Scientist: The site on this target, a DUF488 family protein from Desulfovibrio, features a histidine in a helix, close to several aspartates. The binder is a nanobody, and numbering is sequential along each chain, without an antibody scheme.

The target sequence is MSIILHRVYEHCLPDADVRILVDRIWPRGIAKAAASWDVWLKDIAPSSELRKWFAHDRGKWNEFQKRYTAELDASGAPLVRLRELLAAHGTAVFLYAAKDQDCNNAVALKNYLESRP

The starting nanobody is EVQLVESGGGLVQTGGSLRLSCTASGSSTGVLYMGWYRQVPGTQYELVAGINRRGRIYYEDSVKGRFTISRDNAKNTLYLQMNSLKPEDTGMYYCAGRFKFQEPSSWGQGTQVTVSS

Predicted structure:
């Protein structure tokens, strides 16, 4: 299983077996018919409360990862669904909208999954 | 540019069957991902079943054992055999596909499935 992270607004989208949007909020400026993802799995994303608290603040990155990990540990059907998609398709792209390509929910989600195969 | 046209929807009683078809036309060099999606008004699109370029298949939990996705490469047609239909399967069903050298994904116009109790 291979997970590639790609910002939804960047050019040259990776060619993978499945492309999954892992944000809770639909990316601004993209119509449904123009979407680059195969699946929108919004319920895997951090809660709205956690997202608003983090507000892309790098100073909160370590704590954000801890809180999001706790949300994922408590997650039911969304995590099961994501693991089934990954098992079925082998290679995946996680699409996200955040400008910070190092400290975002997709990075945290990938780290979570790779630490718990 | 690939166009997708769905057919096969209709009104059926609980326990009945329907077979949805999705025919791809236009210029294309290959399928990367295709899937069937459904939407109940006021809800988000749900991936029901998907198939990647290597033939690996994903099913949503609620349809496993009842629905079968398949492809006929010679006819450029994607099928969804829907058995043991339930009222909760009611919705607008869309075919969508991601094709080589074509962004964004192509979507059909949808076909209505209505399951009466």
């Amino acid at each position: 299983m291979s997970i590639i992270l790609h910002r939804v607004y960047e050019h040259c989208l990776p060619d993978a077996d499945v492309r999954i949007l892992v944000d809770r909020i639909w990316p601004r400026g993209i119509a449904k018919a123009a979407a680059s993802w195969d699946v929108w799995l919004k319920d895997i994303a951090p809660s709205s409360e956690l997202r608003k608290w983090f507000a892309h603040d790098r100073g909160k990155w370590n704590e954000f990862q801890k809180r999001y990990t706790a949300e994922l540990d408590a997650s039911g059907a969304p995590l099961v669904r994501l693991r089934e998609l990954l098992a079925a398709h082998g290679t995946a792209v996680f699409l996200y909208a955040a400008k910070d390509q190092d400290c975002n929910n997709a990075v945290a989600l990938k780290n979570y999954l790779e630490s718990r195969p | 540019e690939v166009q997708l046209v769905e057919s096969g929807g209709g009104l059926v009683q609980t326990g009945g069957s329907l077979r949805l078809s999705c025919t791809a036309s236009g210029s294309s060099t290959g399928v990367l991902y295709m899937g069937w999606y459904r939407q109940v008004p006021g809800t988000q699109y749900e991936l029901v079943a998907g198939i990647n370029r290597r033939g690996r298949i994903y099913y949503e939990d609620s349809v496993k054992g009842r629905f079968t996705i398949s492809r006929d490469n010679a006819k450029n047609t994607l099928y969804l055999q829907m058995n043991s239909l339930k009222p909760e399967d009611t919705g607008m069903y869309y075919c969508a596909g991601r094709f080589k050298f074509q962004e964004p994904s192509s979507w059909g116009q949808g076909t209505q499935v209505t399951v009466s109790s």

Colleague: That histidine is the target's His89, and nearby are its Asp17, Val18, Arg19 and Asp38. The nanobody meets the site with all three CDR loops and part of its framework. Every structure and outcome here comes from a prediction model, and none from a binding measurement. Each variant is compared with the parent, meaning the best design so far.

Scientist: What does Y33F do in the nanobody's CDR1?

Colleague: It is expected to reduce affinity sharply. The parent's Tyr33 lies against the target's Val18, Asp38 and His89 and hydrogen bonds to the histidine. Phenylalanine lacks only the hydroxyl, yet the variant cannot be placed reliably on the target, which suggests that this polar tip helps position the binder.

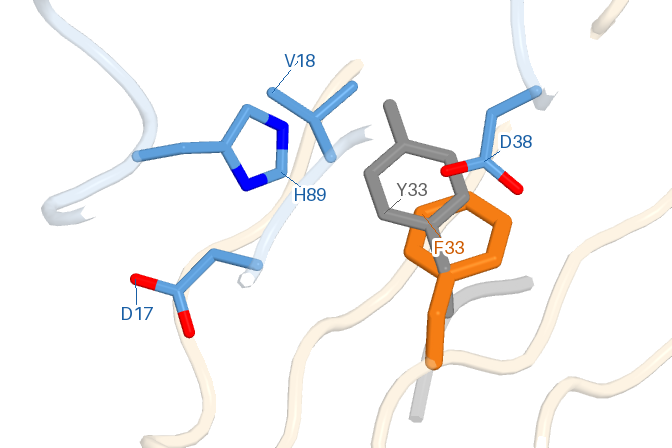
Y33F is shown by the target's Asp17, Val18, Asp38 and His89, with the old side chain gray, the new one orange and target residues blue. Only one of the repeated predictions is pictured each time, with dashes for its possible hydrogen bonds; only those that persist from model to model count as bonds in the text.

Scientist: And L32Q, next door?

Colleague: A large reduction in affinity is expected. The binder's Leu32 only grazes the target's Asp15 and Asp17, but with glutamine the binding arrangement becomes uncertain. Such light contacts don't explain the loss; perhaps leucine supports the shape of the loop.

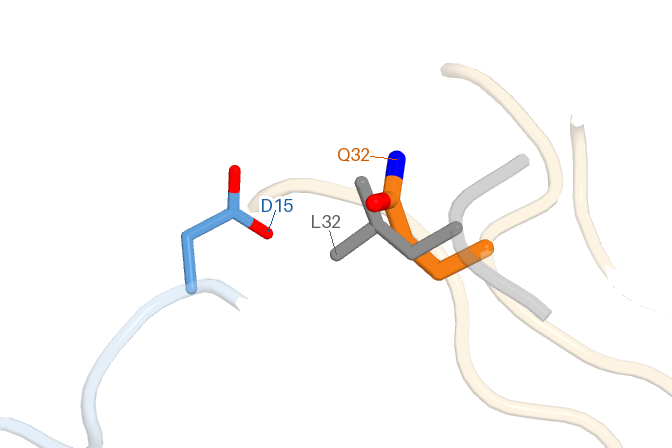
L32Q is shown with the target's Asp15.

Scientist: What about P104T in CDR3?

Colleague: This mutation is expected to enhance affinity greatly. Pro104 rests on the target's Ala33 and Ala34, while threonine touches only Ala33. The gain appears next door, where the binder's Ser105 now hydrogen bonds to the Ala33 backbone, including through its own main chain. Removing the rigid proline plausibly lets the loop settle there. The binder's Glu103 loses its salt bridge to the target's Arg19, and its Arg98 loses a hydrogen bond to the Ala16 backbone. Even so, this variant becomes the parent.

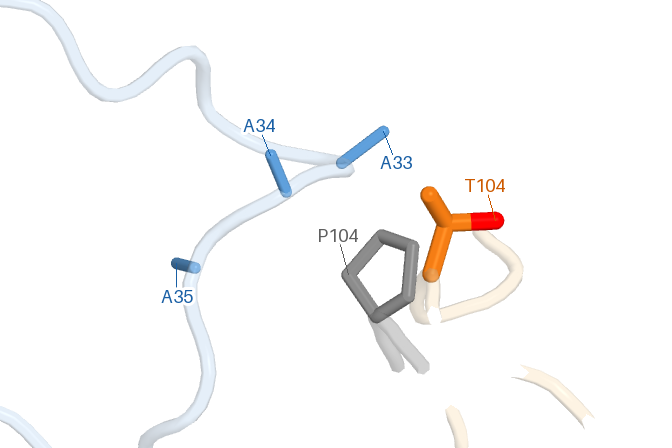
P104T is shown with the target's Ala33, Ala34 and Ala35.

Scientist: How does R54G fare in CDR2?

Colleague: Affinity is expected to fall steeply. Arg54 forms a salt bridge with the target's Asp17, and glycine makes no lasting contact. The binder's Asn52 also slips off Asp17, and its Tyr58 off His89. Losing a positive charge beside an aspartate, while making the backbone more flexible, probably loosens the loop.

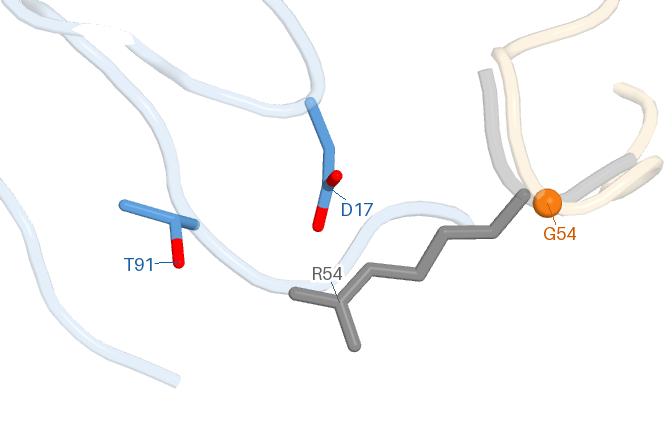
R54G is shown with the target's Asp17 and Thr91.

Scientist: Back in CDR3, what comes of S105W?

Colleague: Tryptophan is expected to reduce affinity greatly. Ser105 hydrogen bonds to the backbone of the target's Ala33, whereas the variant has no dependable modelled position. A broad, rigid ring may fit poorly against this stretch of backbone.

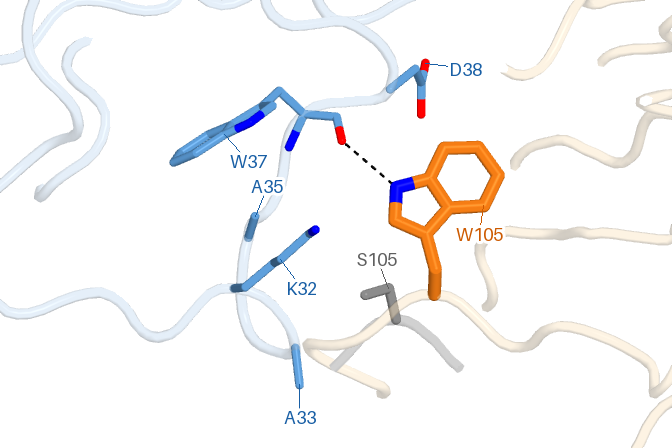
S105W is shown with the target's Lys32, Ala33, Ala35, Trp37 and Asp38.

Scientist: And T104N?

Colleague: Expected affinity is essentially unchanged. Asparagine sits against the target's Ala33 just as threonine does. That fits the idea that the earlier gain comes from removing proline more than from anything particular to threonine. The parent keeps Thr104.

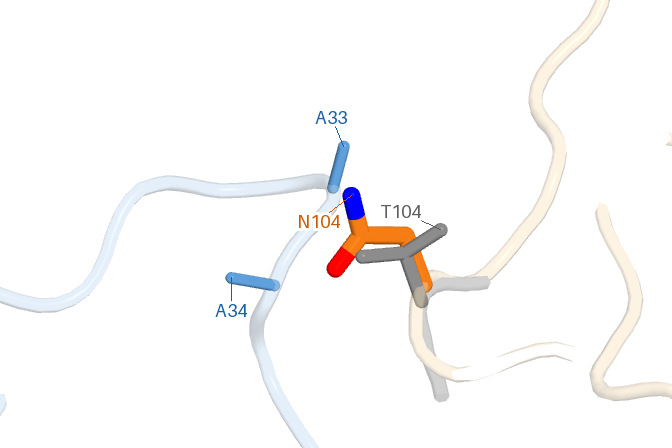
T104N is shown with the target's Ala33 and Ala34.

Scientist: What happens with Y58L, on the CDR2 side?

Colleague: The expected result is much lower affinity. Tyr58 spreads across Glu84, Leu85 and His89 on the target's helix, and leucine reaches only Leu85. The binder's Tyr59 backbone gains a hydrogen bond to the target's Arg81, but its Tyr33 loses the one to His89. A branched aliphatic chain seems a poor substitute for a flat ring with a polar end.

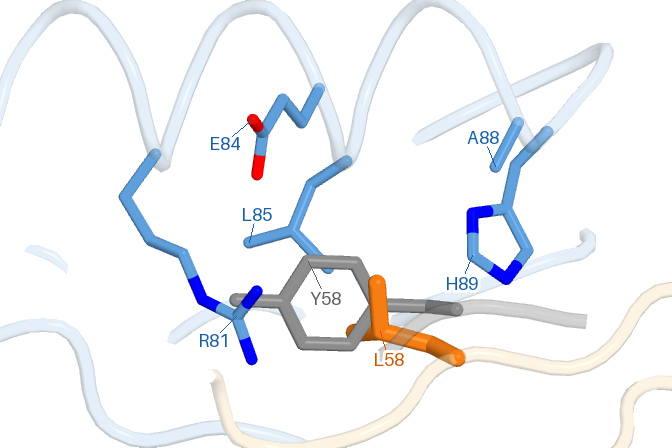
Y58L is shown with the target's Arg81, Glu84, Leu85, Ala88 and His89.

Scientist: What does R98Y do in CDR3?

Colleague: It is expected to reduce affinity substantially. Arg98 forms a salt bridge with the target's Asp38 and lies along its Arg19, despite their like charges. With tyrosine, no trustworthy complex emerges. The attraction to Asp38, which a neutral ring cannot supply, probably outweighs the repulsion from Arg19.

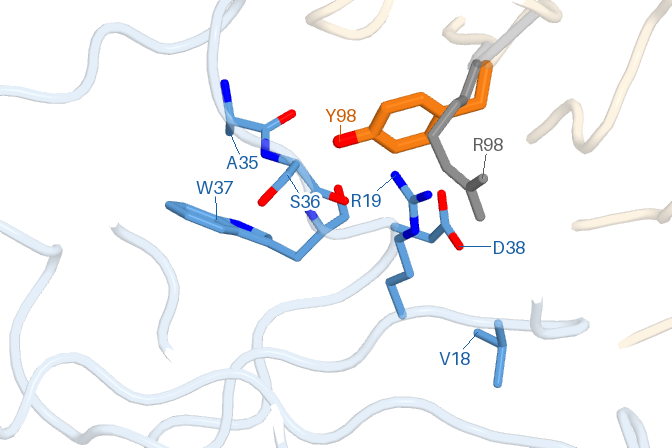
R98Y, laid onto the parent's pose, is shown with the target's Val18, Arg19, Ala35, Ser36, Trp37 and Asp38.

Scientist: And R53I in CDR2?

Colleague: Here the expected drop in affinity is large. In this parent, Arg53 pairs with the target's Asp15 and Asp17 and leans on Ala16 between them. Isoleucine leaves the docking unresolved, presumably because a short, nonpolar side chain offers those carboxylates no partner.

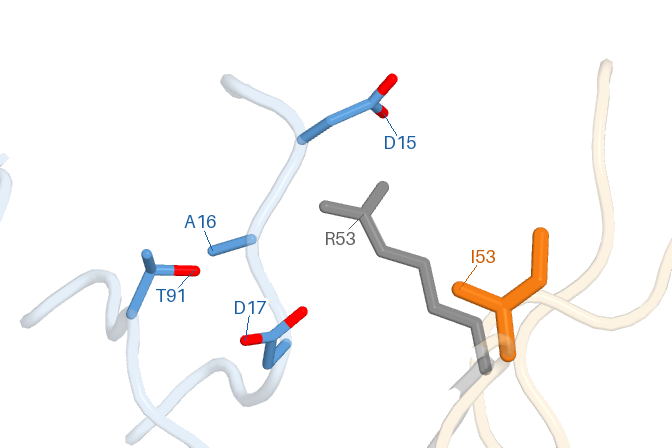
R53I is shown with the target's Asp15, Ala16, Asp17 and Thr91.

Scientist: What does Y33F do now that the parent carries Thr104?

Colleague: It is again expected to reduce affinity, clearly but less severely. This time the complex can be modelled, and Phe33 keeps its contact with the target's Asp38 while losing Val18 and His89, hydrogen bond included. The binder's Tyr58 also leaves His89, and its Ser105 lets go of Ala33. The hydroxyl appears to steady contacts well beyond its own.

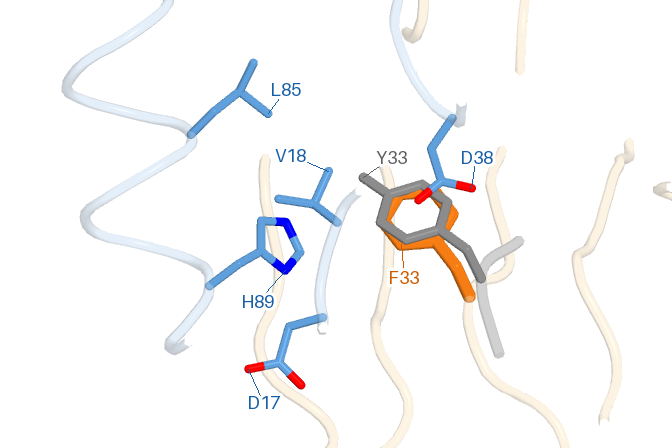
Y33F is shown with the target's Asp17, Val18, Asp38, Leu85 and His89.

Scientist: How about S105R?

Colleague: Arginine is expected to enhance affinity by a clear margin. In place of serine's bonds to the target's Ala33, it hydrogen bonds to the backbone of Ala35 and Trp37 and rests against Trp37. Its flexible chain and hydrogen bond donors suit exposed backbone carbonyls, so size alone is unlikely to be tryptophan's problem here. The binder's Thr104 now touches Ala34, and its Leu32 and Arg98 engage Asp15, although Arg53 gives up its salt bridge to that aspartate. This variant is the new parent.

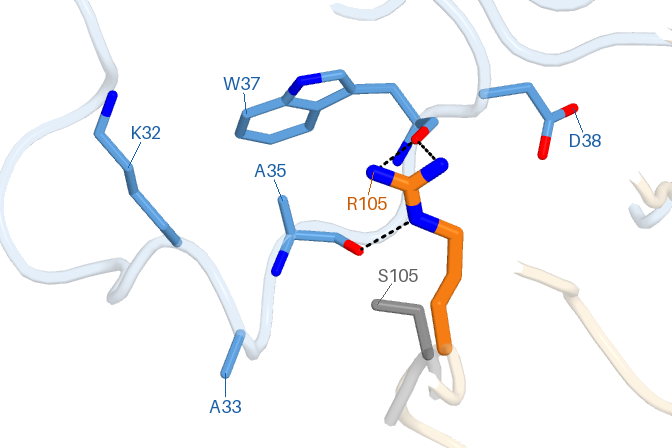
S105R is shown with the target's Lys32, Ala33, Ala35, Trp37 and Asp38.

Scientist: What is the effect of N52S in CDR2?

Colleague: Much weaker affinity is expected. Asn52 touches the target's Asp17 and hydrogen bonds to both the side chain and the backbone of His89. Serine merely brushes the histidine, probably being too short to span the gap. New contacts appear elsewhere, such as the binder's Arg56 against the target's Ala88, but they don't compensate.

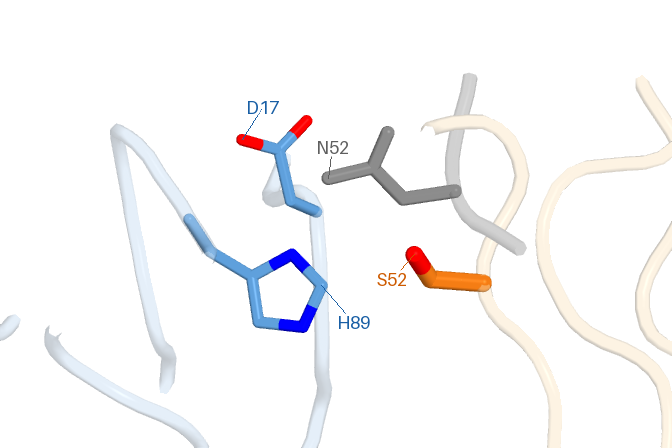
N52S is shown with the target's Asp17 and His89.

Scientist: And Y58S?

Colleague: That mutation is expected to reduce affinity noticeably. In the current parent, Tyr58 hydrogen bonds to the target's Arg81 and covers Glu84, Leu85, Ala88 and His89. Serine keeps a bond to Arg81 but gives up the helix contacts that the ring provides. The retained bond may be why the penalty is milder than with leucine, though the two variants have different parents.

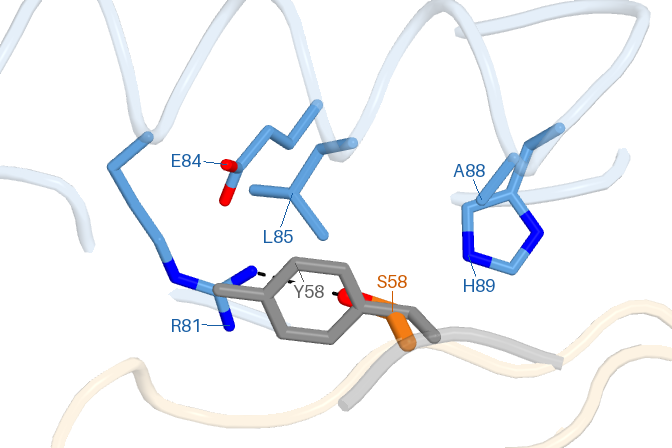
Y58S is shown with the target's Arg81, Glu84, Leu85, Ala88 and His89.

Scientist: Returning to CDR1, what does Y33K give?

Colleague: A major loss of affinity is the expectation. Tyr33 still spans the target's Val18, Asp38 and His89, and the lysine variant finds no convincing placement. Lysine could in principle pair with Asp38, but it lacks the flat surface that seems to suit the valine and histidine.

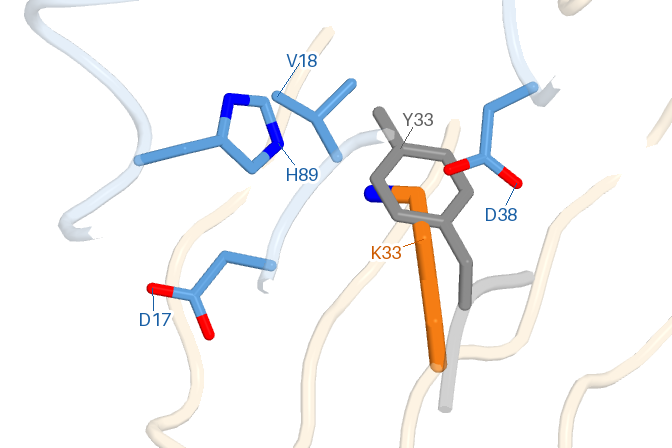
Y33K is shown with the target's Asp17, Val18, Asp38 and His89.

Scientist: What about R98E?

Colleague: Reversing the charge is expected to reduce affinity heavily. Arg98 now bonds to the target's Asp15 backbone as well as pairing with Asp38, and with glutamate the binder's position is unclear. Glutamate might attract the target's Arg19, but it would face the negative Asp38. Together with the tyrosine variant, this suggests that Asp38 is the partner that matters.

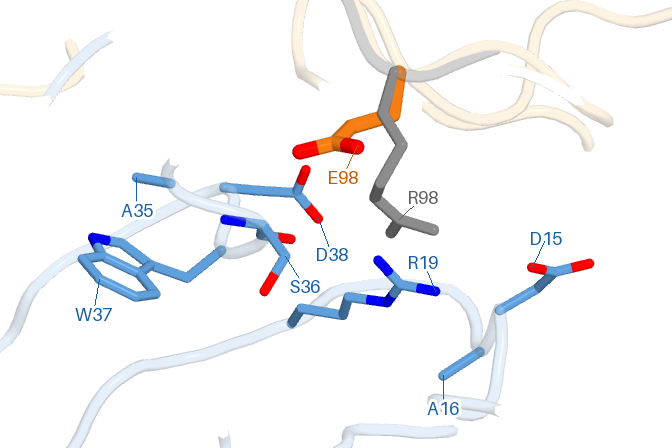
R98E, laid onto the parent's pose, is shown with the target's Asp15, Ala16, Arg19, Ala35, Ser36, Trp37 and Asp38.

Scientist: How does Y33L compare?

Colleague: Its expected affinity is far below the parent's. Leucine retains the contact with the target's Asp38 but reaches neither Val18 nor His89. The binder's Asn52 also shifts its backbone bond from His89 to Ala88 and leaves Asp17. Hydrophobic bulk alone apparently cannot hold this region in place.

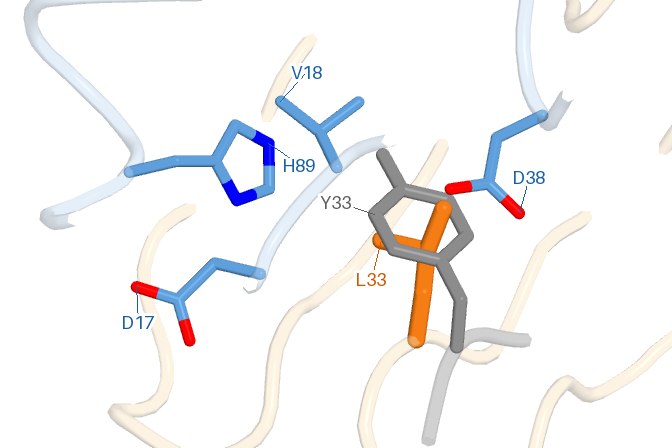
Y33L is shown with the target's Asp17, Val18, Asp38 and His89.

Scientist: And Y33R?

Colleague: With arginine, affinity is expected to drop a long way. In place of tyrosine's contacts with the target's Val18, Asp38 and His89, there is no well-defined interface to inspect. Arginine has a flat end and can donate hydrogen bonds, so the position seems to need tyrosine's particular geometry, a hydroxyl held out on a rigid ring.

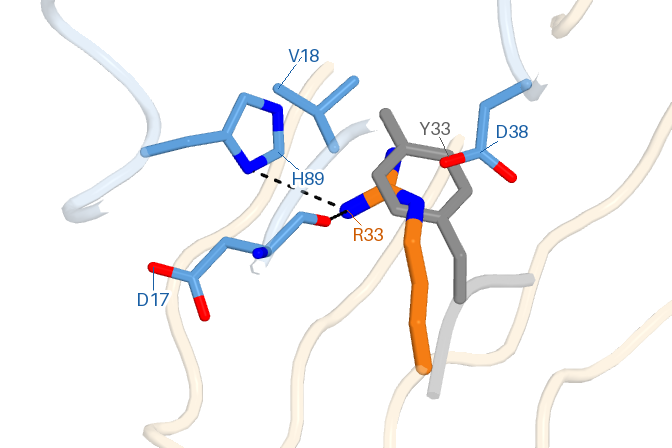
Y33R is shown with the target's Asp17, Val18, Asp38 and His89.

Scientist: What does G50L do at the start of CDR2?

Colleague: It is expected to reduce affinity severely. Gly50 only skims the target's His89, and the leucine variant cannot be docked with any certainty. A likely reason is that glycine leaves room for the histidine and the binder residues around it, which an added side chain would crowd.

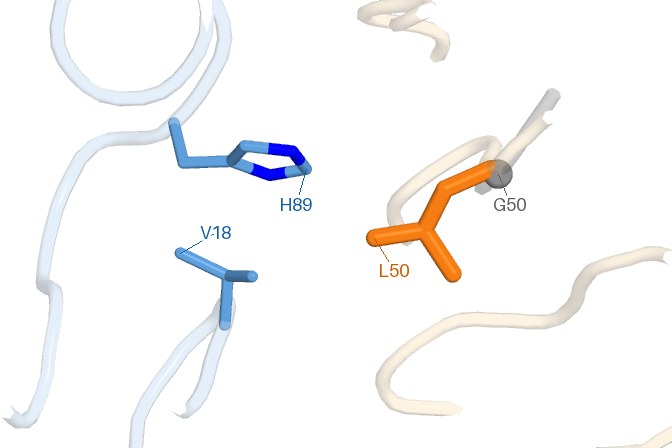
G50L is shown with the target's Val18 and His89.

Scientist: Which design comes out best overall?

Colleague: The one carrying P104T and S105R, both in CDR3. Its interface is predicted with confidence, and it is expected to bind far more strongly than the starting nanobody.

Its sequence is EVQLVESGGGLVQTGGSLRLSCTASGSSTGVLYMGWYRQVPGTQYELVAGINRRGRIYYEDSVKGRFTISRDNAKNTLYLQMNSLKPEDTGMYYCAGRFKFQETRSWGQGTQVTVSS

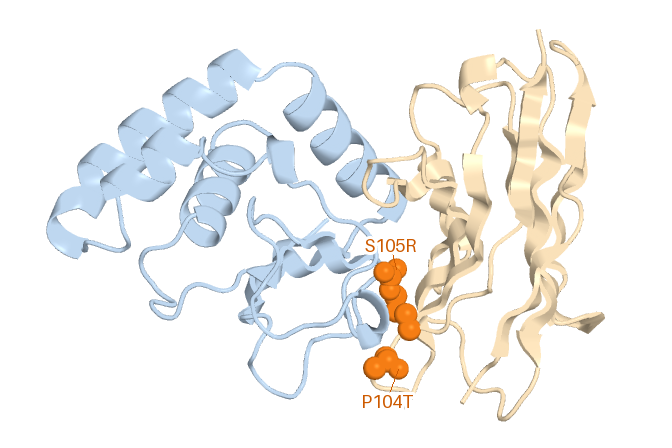
The whole final complex is shown with the target pale blue, the binder pale orange and the side chains that differ from the start as orange spheres.

Scientist: So what does this target want from a binder?

Colleague: Around the target's His89, the predictions favor the binder's Tyr33, with both ring and hydroxyl, Asn52 for its hydrogen bonds, and Tyr58 lying along the helix. They also favor glycine at binder position 50 and, for less obvious reasons, leucine at 32.

For the target's acidic residues, they favor arginines: the binder's Arg53 and Arg54 facing Asp17, and its Arg98 facing Asp38. Along the target's stretch from Ala33 to Trp37, they prefer threonine or asparagine over proline at binder position 104, and a long, flexible hydrogen bond donor, arginine, at 105.

What they disfavor is replacing either of those tyrosines, shortening Asn52, removing or reversing those positive charges, filling the space at position 50, or putting a bulky ring at 105.